Scientist: The target is pancreatic alpha-amylase from Endopterygota.

Target sequence: MIRFRNVCWGTPMVNWWSNGNNKIAFGRGNCGFVAFNNEGQQDMLEVLQTGLPGGVYCDVISGDKVGNACTGKSIQVLADGRASININRDAEDGVIAIHLESRL

Starting minibinder: SSPESIFDVIDLMKSWVKTEGKEKLKEPGMAEKIFKELADIFKKNFGASDEETAEIVRVMYNVFIAR

Predicted structure:
Amino acid sequence: MIRFRNVCWGTPMVNWWSNGNNKIAFGRGNCGFVAFNNEGQQDMLEVLQTGLPGGVYCDVISGDKVGNACTGKSIQVLADGRASININRDAEDGVIAIHLESRL
Amino acid sequence: SSPESIFDVIDLMKSWVKTEGKEKLKEPGMAEKIFKELADIFKKNFGASDEETAEIVRVMYNVFIAR
Repeated sequence: MIRFRNVCWGTPMVNWWSNGNNKIAFGRGNCGFVAFNNEGQQDMLEVLQTGLPGGVYCDVISGDKVGNACTGKSIQVLADGRASININRDAEDGVIAIHLESRL
Repeated sequence: SSPESIFDVIDLMKSWVKTEGKEKLKEPGMAEKIFKELADIFKKNFGASDEETAEIVRVMYNVFIAR
């Protein structure tokens, strides 16, 4: 069951970002952030504003938070809310997603 | 029942692919229906602008279905 889908319910879309092509990202209020890379020839490596409090977050697309660790990718969010977002051009999923309850 | 978060939308897209298959979802009538449903979600539930919605819908369709 995806319990975290109710964490950001009703919050507005914020911090919209696009490279004008096939890379996009945005947050939901101060509780969630998602990024997509549909570029077949370029990796996505961007420093983006997530709107989230500082900490280490588990990507819920590639894995889960289990105890104090991530089974998939982890993303460090800086104190100012920015994070380095990396999605390889040939990644199986092409998306990363984090939220308050995936924070270590 | 209606998708309320981006995570619900991601699950919906994955469910469509699993149930119908990518080739069915790429048929012109089906693709148009998917675009309309996604656009309604992002405009109504996420408050996205028309330009933001168009980019989100195109990228999500391509990421989950067309690629």

All structures and binding outcomes here are computed predictions, not measurements.

The first candidate carries E4Q, S5D and M60Q. In a binder loop, Glu4 hydrogen-bonds to target Trp9 and Arg28, and Ser5 to the backbone of target Arg5. Binder Met60, in helix 4, rests on target Phe36. These replacements would impair recognition. True?

Colleague: True, predicted recognition is severely impaired. No reliable binding position emerges, so the contacts cannot show which replacement is responsible.

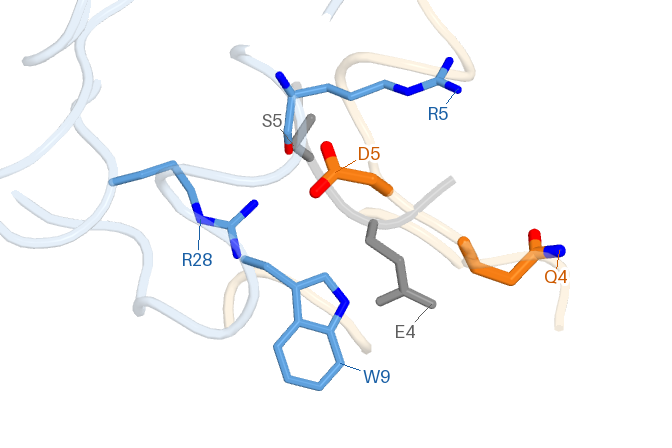
E4Q and S5D are laid onto the earlier design's pose, with old side chains gray, new ones orange, and target Arg5, Trp9 and Arg28 blue. The close-ups each come from a single predicted structure, whose polar contacts are dashed; the text counts only contacts that most of the models share.

Scientist: Next come F46M, F64W and R67K. Binder Phe46 meets target Arg28 and the Met13 backbone, Phe64 touches target Phe36, and Arg67 hydrogen-bonds to the backbone of target Asn37 and Ala91. How does affinity compare with the start?

Colleague: It is predicted to fall short. The binder's placement becomes uncertain, leaving the cause open.

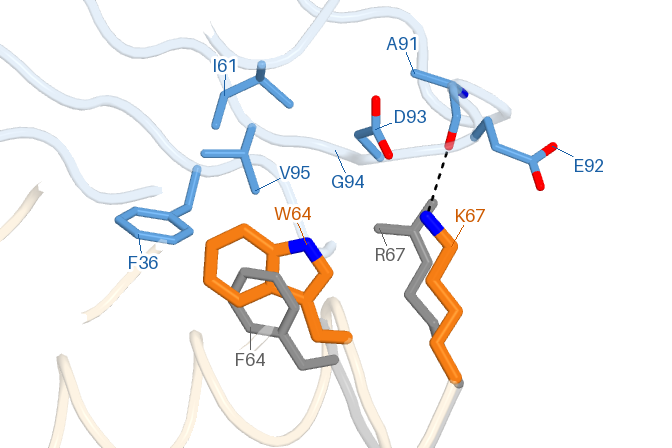
R67K and F64W appear with target Phe36, Ala91 and Val95.

Scientist: Binder Val63, in helix 4, lies against target Asn38 and Gly94. Does V63L raise, lower or preserve binding?

Colleague: It preserves predicted binding. Leucine also reaches target Phe36, and binder Phe64 picks up target Val95, but without evident benefit. The starting design remains the current lead.

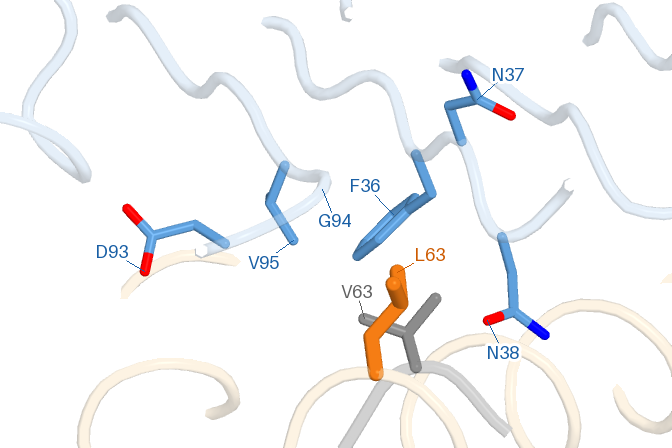
V63L is shown with target Phe36, Asn38, Gly94 and Val95.

Scientist: Binder Phe7, in helix 1, touches target Arg5, Val60, Ala97 and His99. Glu52, in helix 4, lies against target Met13 and Trp16. Briefly, how do F7E and E52Q change binding?

Colleague: They greatly boost predicted binding, and this becomes the current lead. Glu7 keeps target Val60 and hydrogen-bonds to His99, Gln52 retains both neighbors, and binder Phe64 gains target Val95. A carboxylate may suit this partly polar, basic patch better than a phenyl ring, though removing the charge at binder position 52 could also contribute.

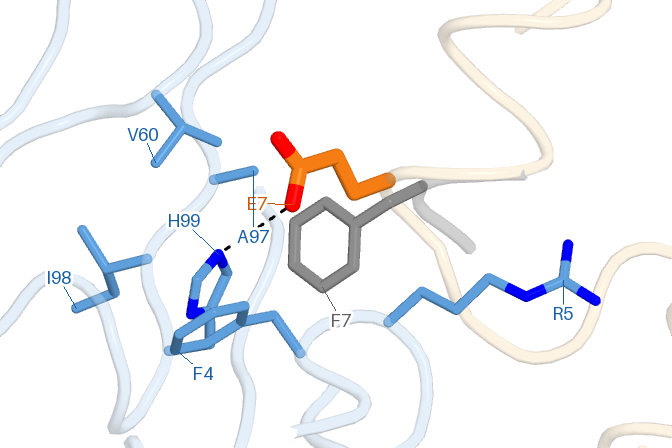
F7E appears with target Arg5, Val60, Ala97 and His99.

Scientist: In binder helix 4, Arg58 hydrogen-bonds to target Asn22 and the Asn21 backbone, while Val59 sits on target Ile24 and Phe36. What affinity change is expected from R58Y and V59L?

Colleague: A large decrease. Leu59 adds target Asn22 and Asn38, but Tyr58 only grazes them. Losing arginine's hydrogen bonds is a plausible cause, although leucine's shape may matter too.

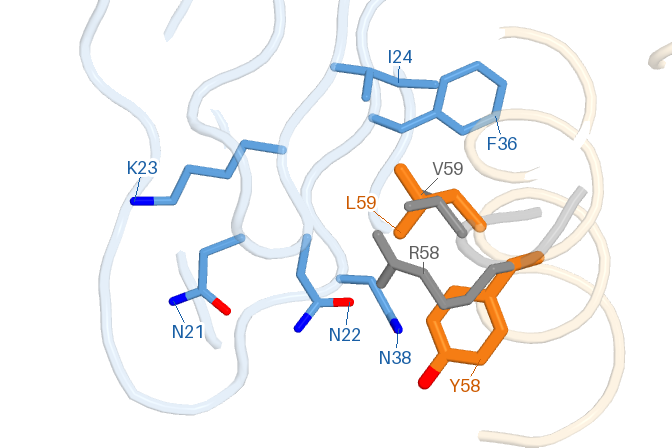
V59L and R58Y are shown with target Asn21, Asn22, Ile24 and Phe36.

Scientist: In binder helix 1, Glu7 engages target Val60 and His99, Ile10 rests on target Ile61, and Lys14 brushes that same residue. What is the net effect of E7D, I10D and K14Q?

Colleague: A large net loss in predicted binding. Asp7 keeps target His99 but loses Val60, Gln14 has no lasting contact, and Asp10 lies against target Ile61. Placing a charge against that hydrophobic side chain may be costly, but its effect is not isolated.

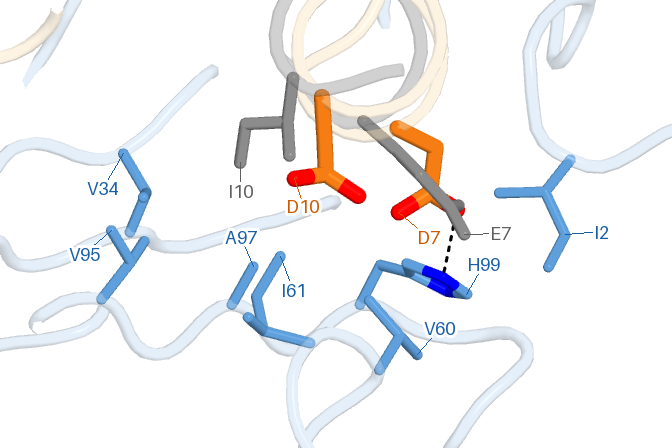
E7D and I10D appear with target Val60, Ile61 and His99.

Scientist: Binder Glu4 holds target Trp9 and Arg28, and Met60 contacts target Phe36. E4Y with M60P would impair recognition. True?

Colleague: True, modelled recognition is much poorer, with no dependable arrangement of the complex. Proline lacks the amide hydrogen a helix uses and may distort helix 4. However, both candidates altering these two positions lose their placement, and neither separates them.

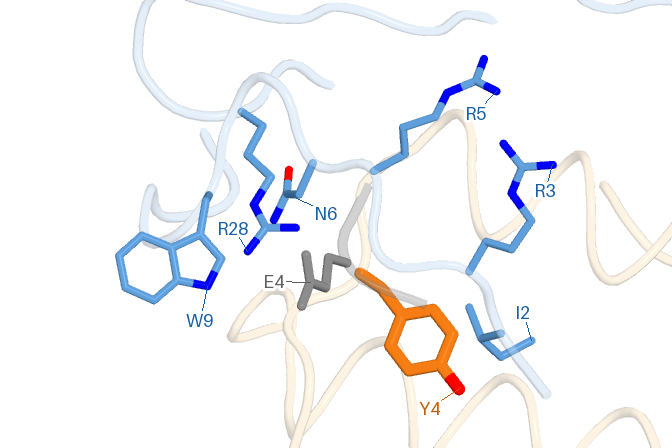
E4Y is shown with target Arg5, Trp9 and Arg28.

Scientist: Binder Ser5 skims target Arg5 and Arg28, Gln52 rests on target Met13 and Trp16, and Arg58 bonds to target Asn21 and Asn22. How does a candidate with S5Q, Q52F and R58N compare with the current lead?

Colleague: Its predicted affinity falls far short, and its position on the target is unresolved. Phenylalanine may fit poorly, or asparagine may be too short to replace arginine, but no contacts confirm either idea.

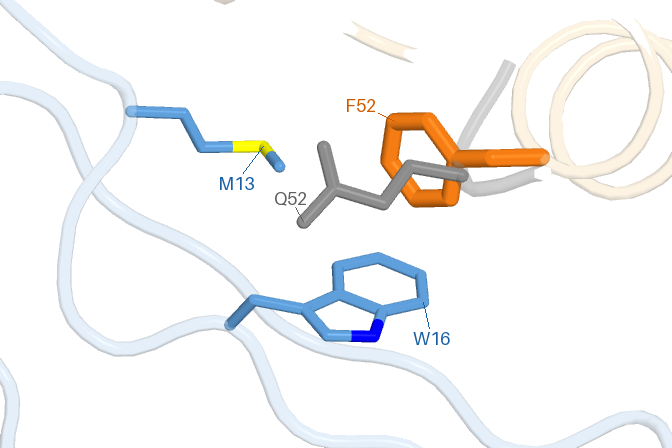
Q52F appears with target Met13 and Trp16.

Scientist: Binder Ile56, in helix 4, nestles among target Met13, Trp16, Ile24 and Phe26. Does I56L raise, lower or preserve binding?

Colleague: It lowers predicted binding. Leucine keeps target Trp16 and Phe26 but loses Met13 and Ile24, and nearby packing rearranges. The two side chains are the same size, so isoleucine's branching near the backbone probably fits this hydrophobic patch better.

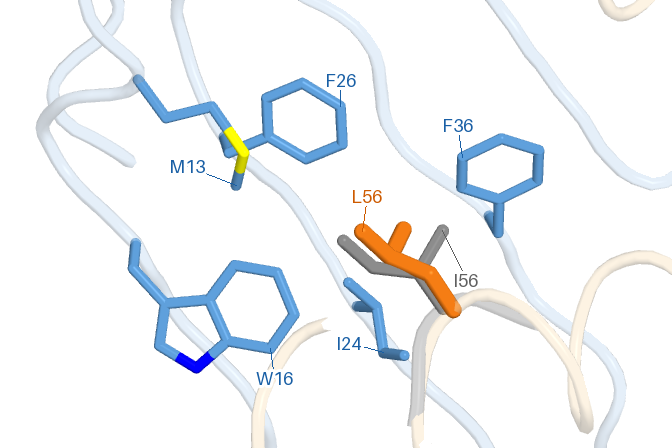
I56L is shown with target Met13, Trp16, Ile24 and Phe26.

Scientist: How does Q52I alone change binding, given that binder Gln52 lies against target Met13 and Trp16?

Colleague: It sharply erodes predicted binding, leaving no trustworthy placement. Glutamate and glutamine both sit here, whereas the isoleucine and phenylalanine candidates do not settle. That suggests a need for a flexible, polar-tipped side chain, despite the hydrophobic neighbors.

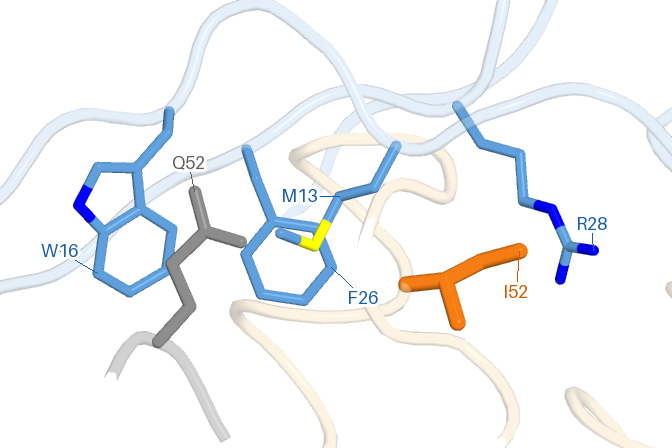
Q52I is laid onto the earlier design's pose beside target Met13 and Trp16.

Scientist: Binder Glu7 contacts target Val60 and His99, Val63 meets target Asn38 and Gly94, and the terminal Arg67 bonds to the backbone of target Asn37, Arg89 and Ala91. What affinity change is expected from E7V, V63I and R67Q?

Colleague: None to speak of, so the current lead stays. Val7 only skims target Val60 and Ala97, and Gln67 grazes target Asn38, while Ile63 lies against target Phe36, Asn38 and Val95. Either the lost hydrogen bonds matter little or new packing offsets them.

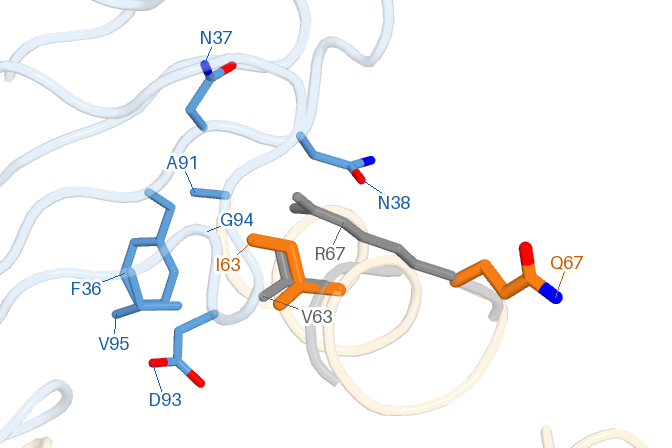
V63I and R67Q appear with target Phe36, Asn37, Asn38 and Val95.

Scientist: Binder Val59 sits on target Ile24 and Phe36. What is the net effect of V59N?

Colleague: A net loss in computed binding. Asn59 keeps both neighbors and adds hydrogen bonds to target Asn38, but binder Glu7 loses target Val60 and His99. The new bonds probably do not repay the cost of putting a polar amide on a hydrophobic surface.

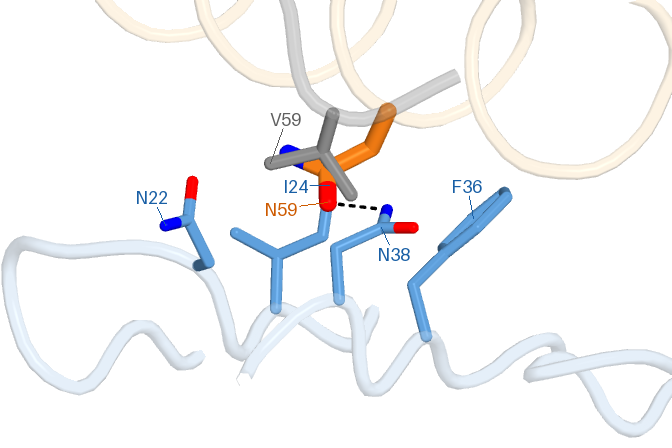
V59N is shown with target Ile24, Phe36 and Asn38.

Scientist: Binder Val63 still touches target Asn38 and Gly94. V63L, now alongside Glu7 and Gln52, would impair recognition. True?

Colleague: Not true; predicted recognition improves, making this the current lead. Leucine again reaches target Phe36. Binder Ile6 moves from target Phe26 to Phe36, and binder Phe46 takes over from Phe42 against target Phe26. Since this replacement is neutral in the starting design, its value seems to depend on the surrounding interface.

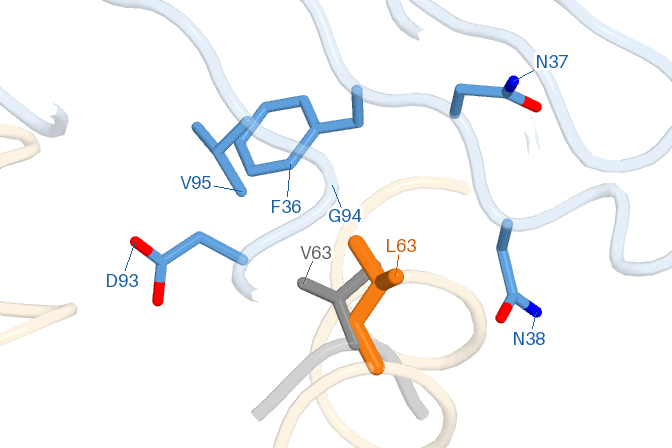
V63L appears with target Phe36, Asn38 and Gly94.

Scientist: Binder Pro3, in a loop, has no stable contact, Lys14 now forms a salt bridge with target Asp93, and Val59 touches target Asn22, Ile24 and Phe36. How does a candidate with P3H, K14R and V59I compare?

Colleague: It outperforms the current lead in predicted affinity and takes its place. His3 stays unengaged, Arg14 keeps the salt bridge, and Ile59 adds target Asn38, though binder Glu4 loses its hydrogen bond to target Trp9. Isoleucine may fill more space while keeping valine's branching, but the credit cannot be assigned to one replacement.

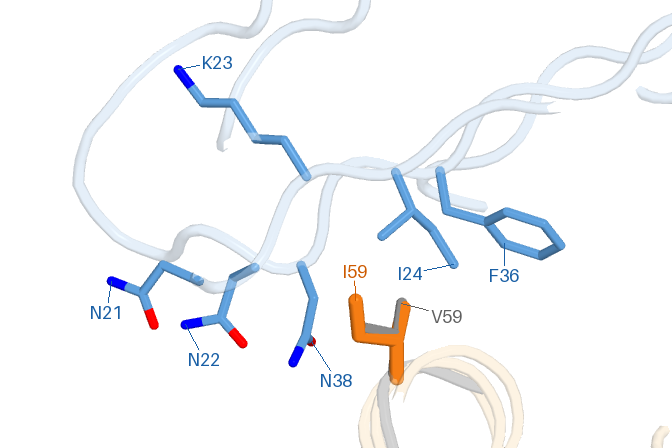
V59I is shown with target Asn22, Ile24, Phe36 and Asn38.

Scientist: Binder Ile10 now brushes target Ile61 and Val95, Ile59 contacts target Asn22, Ile24, Phe36 and Asn38, and Leu63 meets target Phe36, Asn38 and Gly94. Do I10A, I59L and L63I raise, lower or preserve binding?

Colleague: They lower predicted binding greatly. Ala10 grazes target Ile61, Leu59 keeps the same neighbors, and Ile63 adds target Asp93 and Val95. Elsewhere, binder Ile6, Phe46 and Glu55 lose their respective contacts with target Phe36, Phe26 and Ser18. The local contacts do not explain the drop, although both Leu59 candidates fare badly.

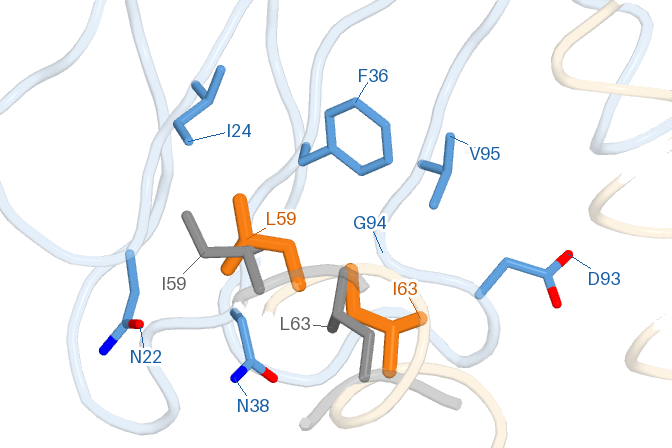
L63I and I59L appear with target Ile24, Phe36, Asn38 and Val95.

Scientist: Binder Phe46, in helix 3, lies on target Phe26 and Arg28 and bonds to the Met13 backbone. Glu55 touches target Trp16 and hydrogen-bonds to Ser18, while Arg67 only skims the target around Asn38. How do F46A, E55T and R67S change binding?

Colleague: They severely erode modelled binding, and the binder shifts. Ala46 keeps the backbone bond but loses target Phe26, Thr55 meets target Trp16 and Ile24 but loses Ser18, and Ser67 disengages. The smaller side chains may together anchor the binder less well.

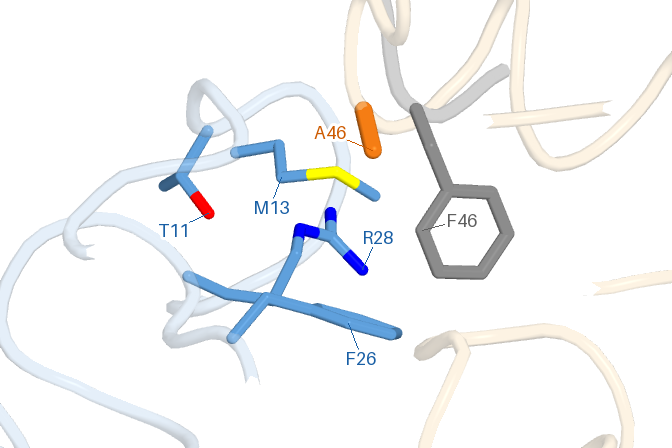
F46A is shown with target Met13, Phe26 and Arg28.

Scientist: Which design is best overall?

Colleague: The one carrying P3H, F7E, K14R, E52Q, V59I and V63L. It is predicted to bind far better than the start, with a confidently modelled interface.

Final sequence: SSHESIEDVIDLMRSWVKTEGKEKLKEPGMAEKIFKELADIFKKNFGASDEQTAEIVRIMYNLFIAR

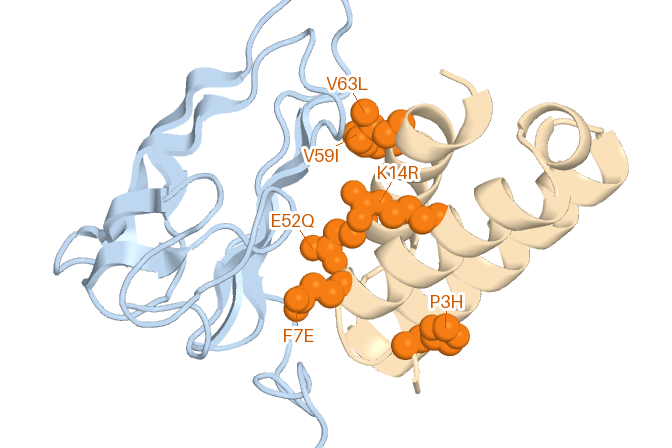
The whole final complex shows the target in pale blue, the binder in pale orange, and side chains that differ from the start as orange spheres.

Scientist: What does this target want from a binder?

Colleague: The predictions favor a closely fitted hydrophobic face on binder helix 4, with Ile56, Ile59, Met60, Leu63 and Phe64 covering target Trp16, Ile24, Phe26, Phe36 and Val95, supported by binder Ile6 and Phe46.

Around that core, they favor flexible polar side chains: binder Gln52 against target Trp16, Glu55 bonding to target Ser18, and Arg58 reaching target Asn21 and Asn22. Binder Glu4 rests on target Trp9, Glu7 and Asp11 pair with target Arg5, and Arg14 pairs with target Asp93, though most of these contributions are not isolated.

Single replacements argue against isoleucine at binder position 52, leucine at 56 and asparagine at 59. Combined replacements argue, less firmly, against aspartate at 10, leucine at 59, proline at 60, and giving up Glu4, Phe46 or Arg58. Throughout, the predictions favor matching shape and polarity over simply adding contacts.